A binder for this site on a SigE family RNA polymerase sigma factor has to cover a chemically mixed helical surface. Aromatic and aliphatic side chains lie among hydroxyls, amides and carboxylates, so burying the nonpolar groups risks taking water from polar neighbours that then need new partners. All structures and binding effects here are model predictions, and experiments might show something different.

Target sequence: MAKQTRDAEFTEFVASRSGWLRKVAYLLCGDWHRADDLVQETITRLYVNWSRAARMENLDGYARRTLVNVFLGEQRTSWWRRTVRTGTEPDVAEVTGTDLDTSLDLRRALATLPPRQRATVVLRYYCDLTVEQAAEALGCSSGNVKSQSSRALDSLRSRLTPRPAAAERTP

Starting minibinder, 64 residues: MKELRRFKRFVIREVAEYRRKYKEALRDGGSTPAQVRDYRRMARFFRRQYLNLRRRRPAAFRPQ

The predicted pose of the binder on its target:
């Protein structure tokens, strides 16, 4: 009875954060099915480490780092290619994130970035991590975060800035 | 492996708990409509967790 307090705390954290985690995962994956898988792995890791995680002063930061670590680890394996399912995709039309029109443009632009750059932008600017915090989560140097951020922002500005039609290339 | 089994048991419990809360809230006038929707949402969330745990391929976690 009293020993269920840790599970109750975990459930409360998930209840208050699951929507936010799904949204971050969606920005990373570009696909709700993959986003749900990513959240699922993240939730599993958080549960396994809950006694330690619950004592952290920045639990939300830990959860974000865990999500991104799972995402990048899965990008290194071929499971993203192998888990592309041909059927059984759920009907996602009833997903609560329907009012994200402004994020549709953001999501489309993010999808043009390589996975590491995408994660860097999401960590730095959506999650408000410092360069050092992002470097820790990404497992790279602060210099790498700065260069990845700069390249990502240049790419995003190019995609989001309207340009005159430069269609000479289309024979 | 043990940790995955423990998580699966926890998820099964949460599905059952939130389904029960949802049914009781429908009978009992003490819950707000927002609370009823949250119970249903959480039951669906944990059910998805459970179903995906059953469908996953053998653990593909490869250390480094």
């Amino acid at each position: 009875m009293a020993k269920q307090t840790r599970d109750a705390e975990f459930t409360e954290f998930v209840a208050s954060r699951s929507g936010w985690l799904r949204k971050v995962a969606y920005l990373l994956c570009g696909d709700w099915h993959r986003a749900d898988d990513l959240v699922q792995e993240t939730i599993t890791r958080l549960y396994v480490n809950w006694s330690r995680a619950a004592r952290m002063e920045n639990l939300d930061g830990y959860a974000r780092r865990t999500l991104v670590n799972v995402f990048l680890g899965e990008q290194r394996t071929s499971w993203w290619r192998r888990t592309v399912r041909t059927g059984t995709e759920p009907d996602v039309a009833e997903v609560t994130g329907t009012d994200l029109d402004t994020s549709l443009d953001l999501r489309r632009a993010l999808a043009t970035l390589p996975p590491r750059q995408r994660a860097t932008v999401v960590l730095r600017y959506y999650c408000d991590l410092t360069v050092e915090q992002a470097a820790e989560a990404l497992g790279c140097s602060s210099g790498n975060v700065k260069s990845q951020s700069s390249r990502a922002l240049d790419s995003l500005r190019s995609r989001l800035t309207p340009r005159p039609a430069a269609a000479e290339r289309t024979p | 492996m043990k940790e995955l089994r423990r998580f699966k048991r926890f998820v099964i419990r949460e599905v059952a708990e939130y389904r029960r809360k949802y049914k009781e809230a429908l009978r009992d006038g003490g819950s707000t409509p927002a609370q009823v929707r949250d119970y249903r949402r959480m039951a669906r969330f944990f059910r998805r967790q459970y179903l995906n745990l059953r469908r996953r391929r053998p653990a593909a976690f490869r250390p480094q």

The binder meets the target with two helices. The first lies against target D7, F10, T11, I43, T44, Y47 and V48, while the second reaches from target V14, A15 and S18 across to D36, V39, Q40 and I43. Each design is made from, and compared with, the template, meaning the best design so far. The starting sequence is the first template.

L53→G, late in helix 2, is predicted to bind far worse. Binder L53 only grazes target Q40, yet the glycine design cannot be placed reliably on the target. So small a contact hardly explains the loss. Glycine makes the backbone more flexible, and a destabilised helix is a plausible cause. The template keeps L53.

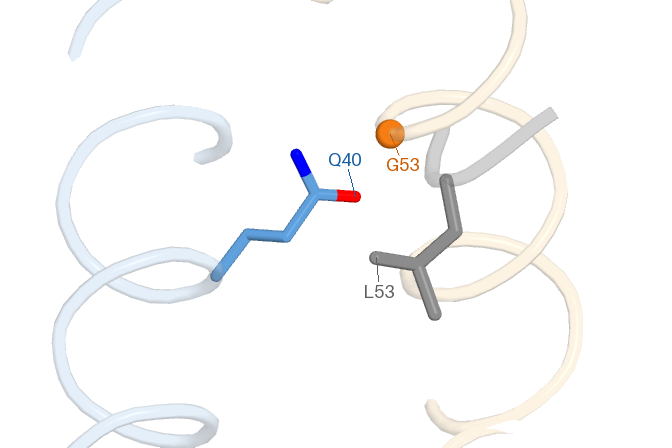
L53→G laid onto the earlier design's pose, with the old side chain gray, the new residue orange and target Q40 blue. Here and below, any dashes link polar atoms that lie close in one sampled model; only those that persist from model to model count as bonds in the text.

With Y18→F in helix 1, predicted binding stays about the same. Both rings rest against target T11, and the edit removes only the hydroxyl, which apparently adds little here. The edit is not carried forward.

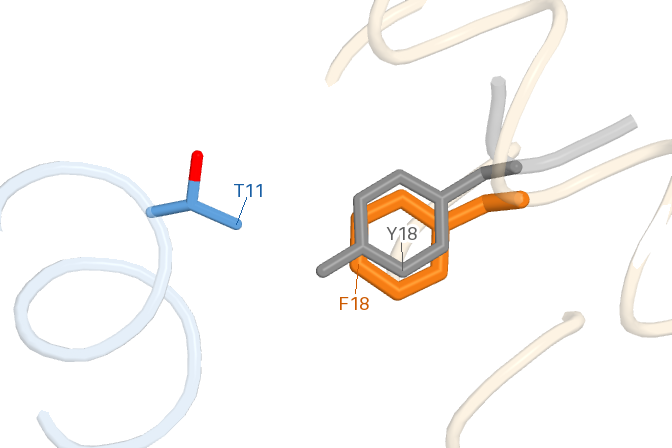
Binder Y18→F beside target T11.

E14→D, a turn earlier in helix 1, gives far worse predicted binding. Binder E14 lies against target T11 and hydrogen bonds to it, whereas the aspartate design has no dependable binding pose. The charge is the same but the chain is one methylene shorter, suggesting that the carboxylate needs glutamate's reach. E14 stays.

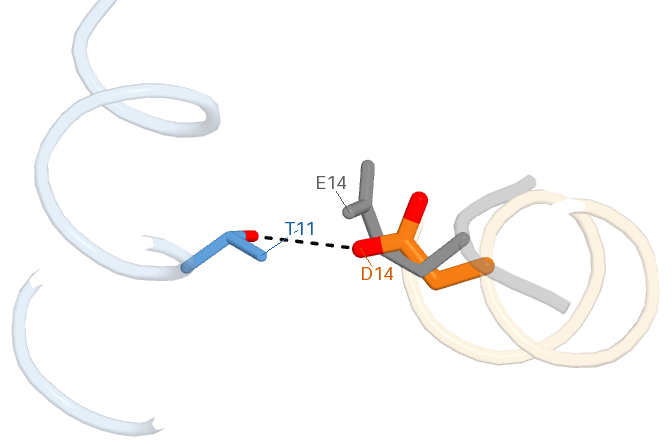
Binder E14→D with target T11.

The design with F45→L, in the middle of helix 2, is predicted to bind better. The phenylalanine touches target V14, S18, V39 and I43, and leucine keeps only V14 and I43. Its neighbours gain, however: binder R48 now leans on target Q40, and binder Q49 hydrogen bonds to the backbone of that glutamine and meets target I43. Binder E14 loses its packing against target T11 but keeps the hydrogen bond. A less bulky hydrophobe may let helix 2 settle more favourably. This design becomes the template.

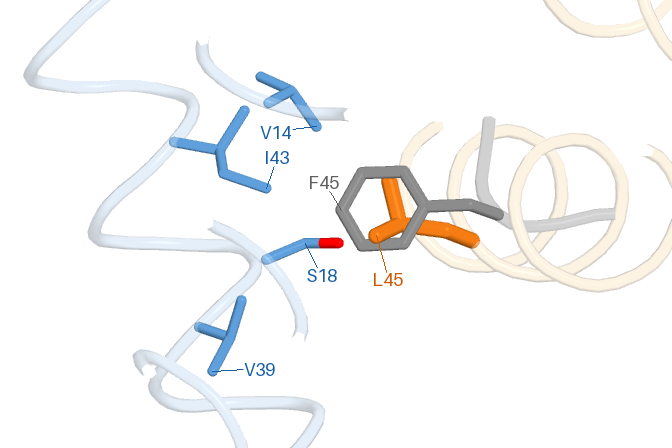
Binder F45→L among target V14, S18, V39 and I43.

F61→V, in the loop after helix 2, leaves predicted binding essentially unchanged. Neither side chain makes lasting contact with the target. A hydrogen bond appears between binder N52 and target Q40, but brings no clear advantage, and the template retains F61.

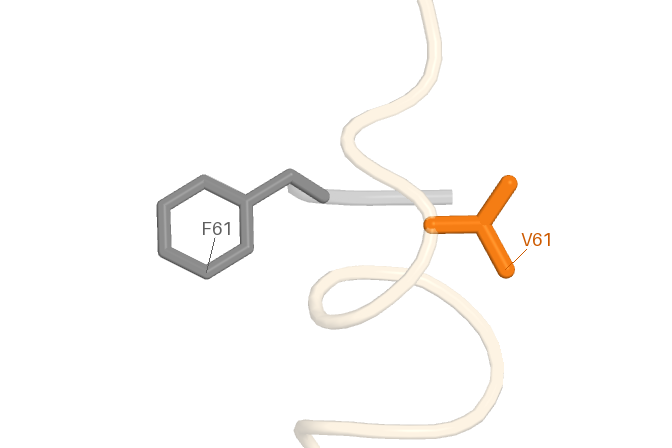
Binder F61→V, with the old binder laid onto the new pose and no target residue near enough to draw.

After Q49→H in helix 2, the design is expected to bind far worse. In the template, binder Q49 fits against target Q40 and I43 and hydrogen bonds to target T44 and the Q40 backbone. With histidine, no reliable complex emerges. Imidazole can also donate and accept hydrogen bonds, but the rigid ring probably cannot present them where the flexible amide does. Q49 is kept.

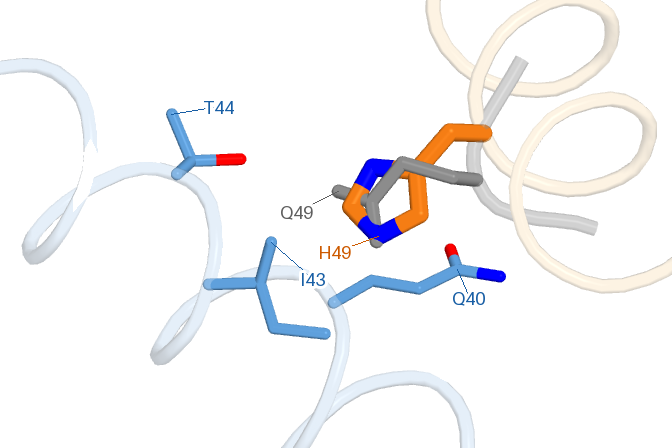
Binder Q49→H near target Q40, I43 and T44.

M42→S, earlier in helix 2, also makes predicted binding far worse. Methionine covers target V14 and A15, a small nonpolar patch, and the serine design's placement is uncertain. Serine is likely too short and too polar to shield these methyl groups from water. The edit is dropped.

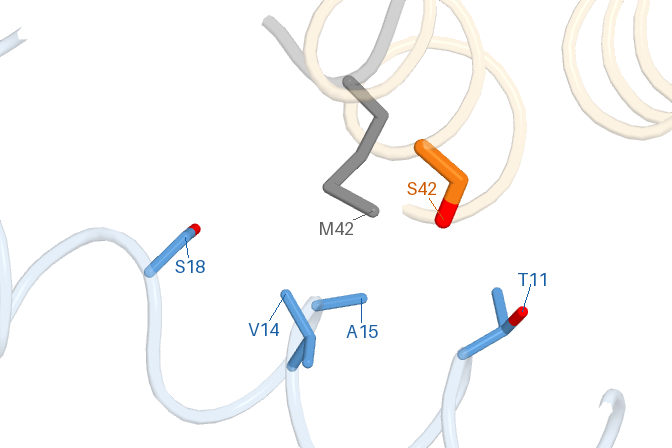
Binder M42→S with target T11, V14, A15 and S18.

Q64→D, at the binder's C terminus, is predicted to bind about as well as the template. Neither residue holds a contact with the target, so the added negative charge presumably faces solvent. The template is unchanged.

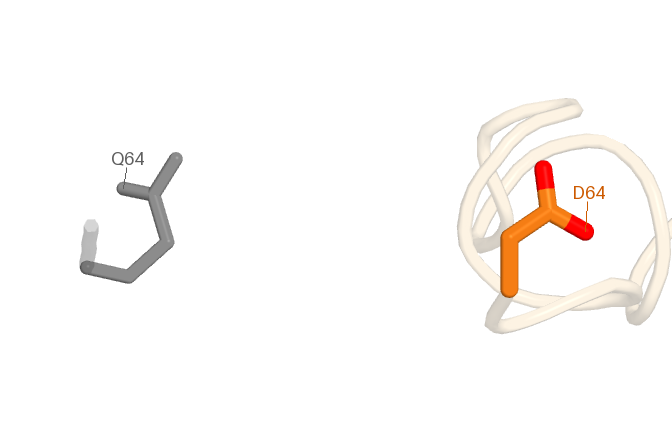
Binder Q64→D, with the old binder overlaid on the new pose and no target residue within drawing range.

For F7→R in helix 1, the prediction is far worse binding. The ring of binder F7 lies across target I43, T44 and Y47, while the arginine design finds no well-defined pose. Putting a strongly hydrated charge against this largely nonpolar surface is probably costly, on top of losing the ring's broad contact. F7 remains.

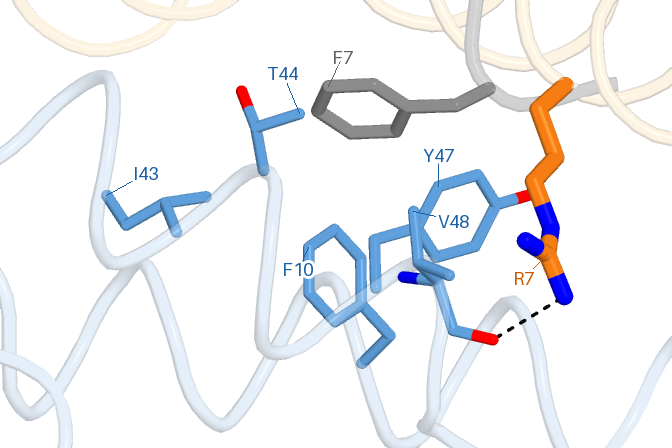
Binder F7→R among target F10, I43, T44, Y47 and V48.

R47→F in helix 2 makes no appreciable difference to modelled binding. Neither the arginine nor the phenylalanine engages the target consistently, so the new hydrophobic surface seems to have nothing to cover. The template keeps R47.

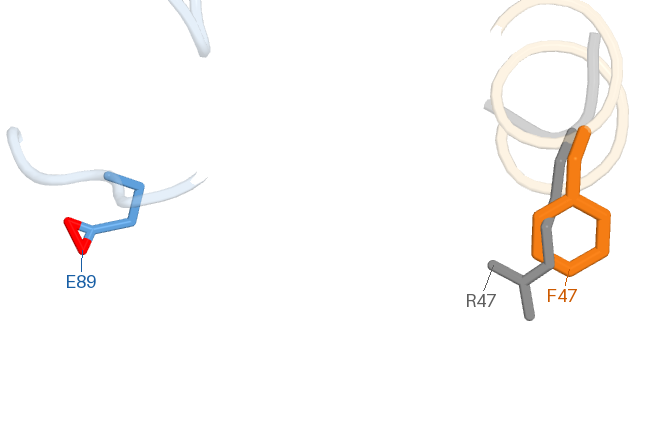
Binder R47→F with target E89.

L45→N in helix 2 is predicted to bind far worse. Binder L45 sits against target V14 and I43, and with asparagine the binding pose becomes unreliable. The two side chains are similar in shape, which points to polarity as the problem: an amide gets no hydrogen bonds from valine and isoleucine side chains. L45 stays.

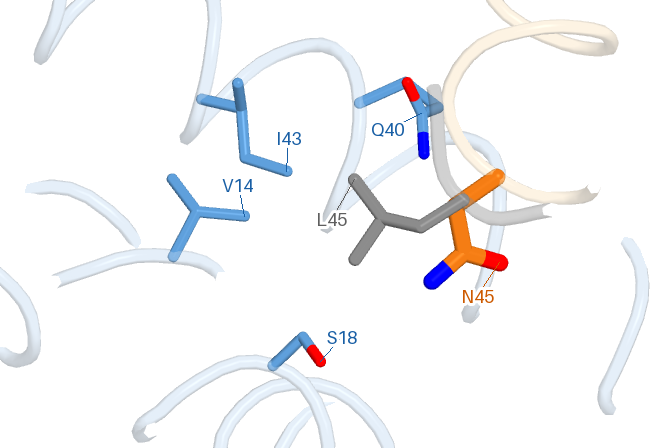
Binder L45→N near target V14, S18, Q40 and I43.

With M42→L in helix 2, predicted binding is worse, though less severely than with serine. Leucine keeps methionine's contact with target A15 but loses target V14. Nonpolar character seems to meet only part of the need, and methionine's longer, unbranched chain may be what spans the patch. M42 is retained.

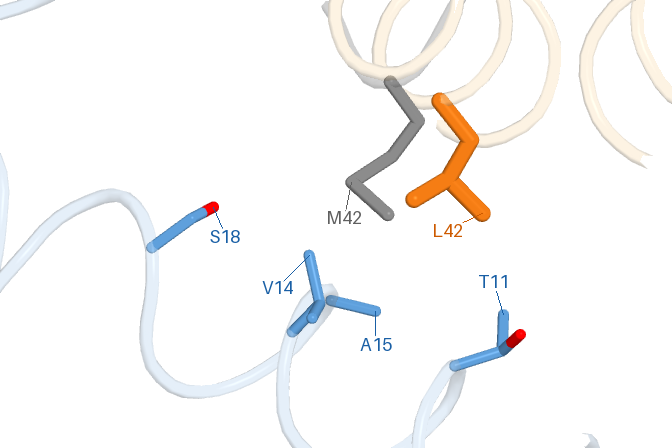
Binder M42→L beside target T11, V14, A15 and S18.

Q49→I in helix 2 yields a design computed to bind far worse. Its position on the target is unresolved, and an isoleucine side chain cannot make glutamine's hydrogen bonds to target T44 and the Q40 backbone. Taken with histidine, this suggests that the position needs both polar groups and a particular geometry. The edit is discarded.

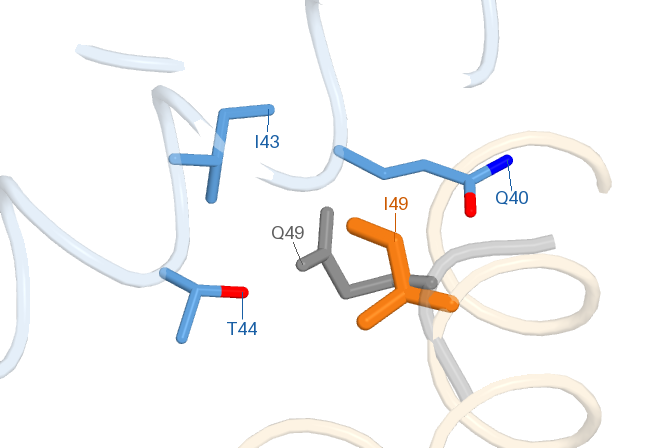
Binder Q49→I with target Q40, I43 and T44.

L45→S in helix 2 leaves the design far worse in predicted binding. Leucine's fit against target V14 and I43 gives way to an uncertain pose. Serine is small and polar, so the earlier gain from leucine is unlikely to reflect shrinkage alone. The variants at this position together suggest a need for a medium-sized hydrophobe, and the template keeps L45.

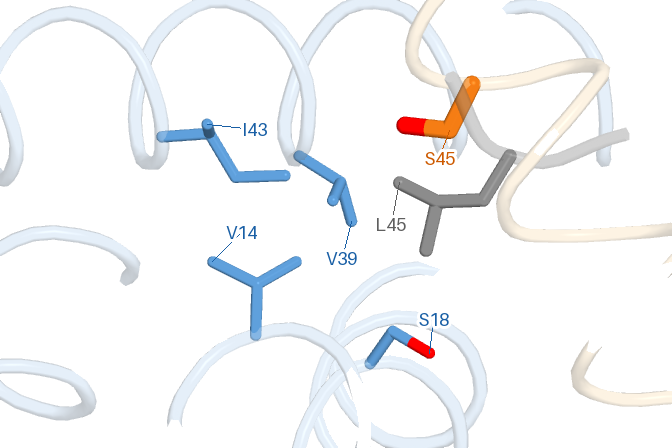
Binder L45→S among target V14, S18, V39 and I43.

V15→A in helix 1 is predicted to bind neither better nor worse. Although next to binder E14 in sequence, this position has no persistent target contact with either side chain. Adjacent residues in a helix point about 100 degrees apart, so their roles can differ sharply. V15 stays.

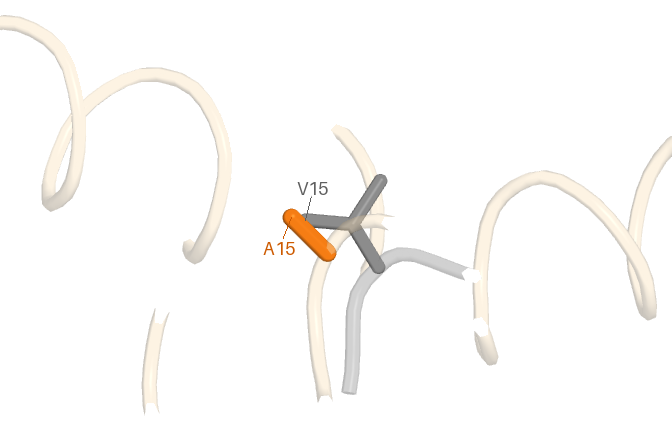
Binder V15→A, with no target residue close enough to show.

The R6→I design, edited in helix 1, is expected to bind far worse. Binder R6 rests on target Y47, with its positive charge close to that of target K3. Isoleucine removes this apparent repulsion and still touches Y47, so the contacts do not explain the result. Arginine's length or greater helix propensity may matter. The binder keeps R6.

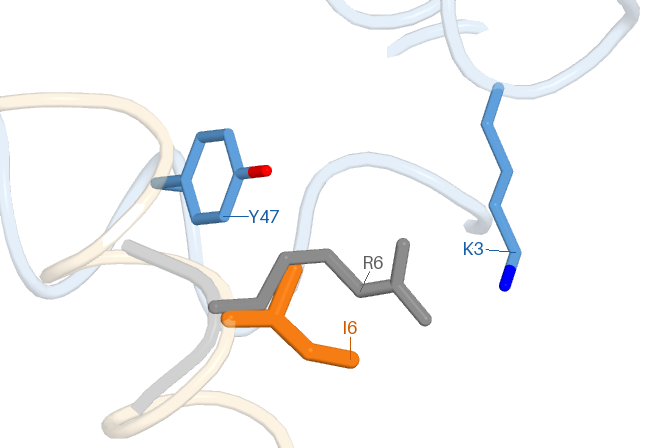
Binder R6→I near target K3 and Y47.

M42→D in helix 2 gives far worse predicted binding. Where methionine covers target V14 and A15, aspartate offers a short, charged chain, and no trustworthy pose results. Together with serine and leucine, this supports the inference that the patch calls for a long nonpolar side chain. M42 remains.

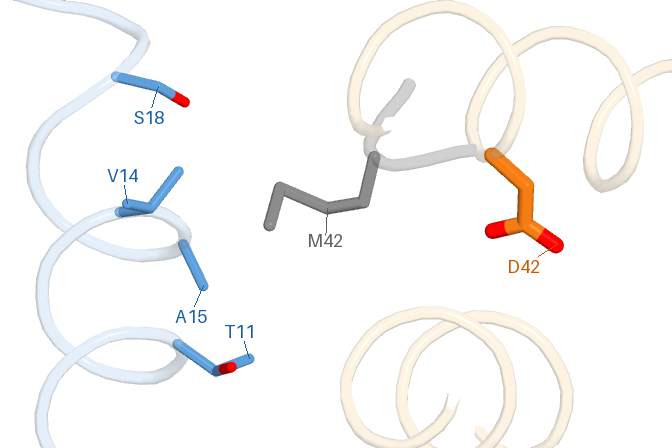
Binder M42→D laid onto the earlier design's pose, with target T11, V14, A15 and S18.

F10→Y in the binder's helix 1 is predicted to bind better. The ring keeps its contacts with target D7, F10 and Y47, and the tyrosine adds a hydrogen bond to target T11. The gain probably comes from a hydroxyl that finds a partner without disturbing the packing, in contrast to the dispensable hydroxyl of binder Y18. The new template carries Y10 and L45.

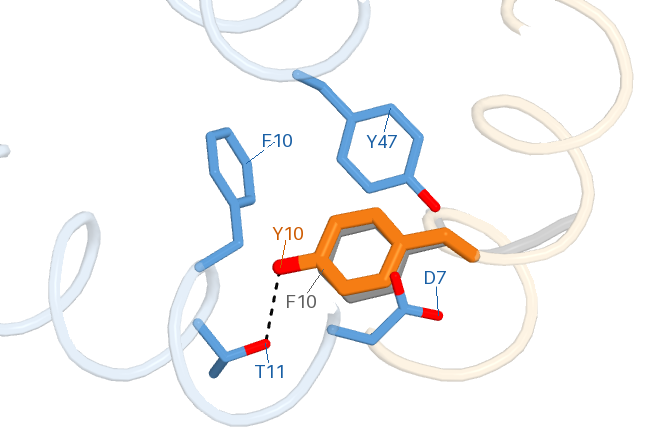
Binder F10→Y with target D7, F10, T11 and Y47.

R57→Y, in the loop just past helix 2, makes predicted binding better. The arginine only brushes target D37, whereas tyrosine lies against target E41 and hydrogen bonds to it. Nearby, binder R55 gains a salt bridge to target D37, and binder R56 gains contact with target E41 and a salt bridge to target E74. Tyrosine may anchor the helix end so that the remaining arginines meet the acidic surface, which would explain a gain despite the lost positive charge. The edit is carried forward.

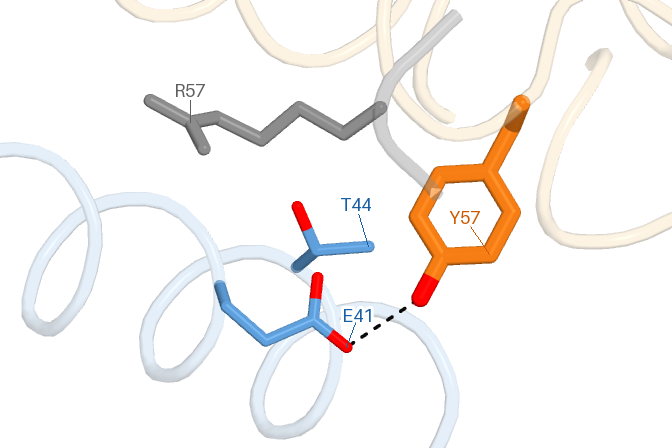
Binder R57→Y, with the old binder laid onto the new pose and target E41 and T44 drawn.

The best design overall combines F45→L, F10→Y and R57→Y. It is predicted to bind far better than the starting design, and its interface is modelled with confidence.

Final sequence: MKELRRFKRYVIREVAEYRRKYKEALRDGGSTPAQVRDYRRMARLFRRQYLNLRRRYPAAFRPQ

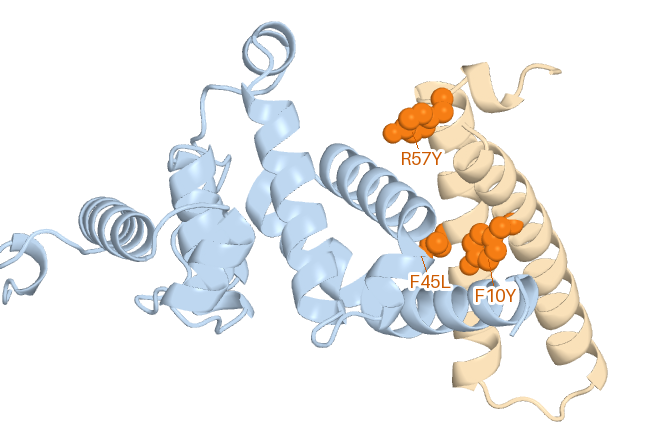
The whole final complex, with the target pale blue, the binder pale orange and the side chains that differ from the start as orange spheres.

Against this target, the predictions favor a closely fitted hydrophobic core with polar groups placed at the right reach. On binder helix 1, that means phenylalanine at position 7 over target I43, T44 and Y47, and tyrosine at 10 to cover target F10 and Y47 while bonding to T11. Position 14 prefers the length of glutamate for reaching target T11, and position 6 prefers arginine to isoleucine, for unclear reasons. Either tested ring serves at 18.

On binder helix 2, the predictions favor a long, flexible methionine at 42 across target V14 and A15, a medium-sized leucine at 45 against target V14, and glutamine at 49 to bond with target T44 and the Q40 backbone. At the helix end, binder Y57, R55 and R56 suit the acidic patch of target D37, E41 and E74. Those arginines are not tested by any edit, nor is the salt bridge from binder R13 to target D7, so their value is inferred from contacts alone.

The predictions argue against polar or charged replacements at binder positions 7, 42 and 45, a shorter acid at 14, histidine or isoleucine at 49, and glycine within the helix at 53. Even among hydrophobes, shape appears to count, with leucine the poorer choice at 42 and phenylalanine the poorer choice at 45. The edits tried at binder positions 15, 47, 61 and 64, which lack lasting target contacts, leave predicted binding about where it is.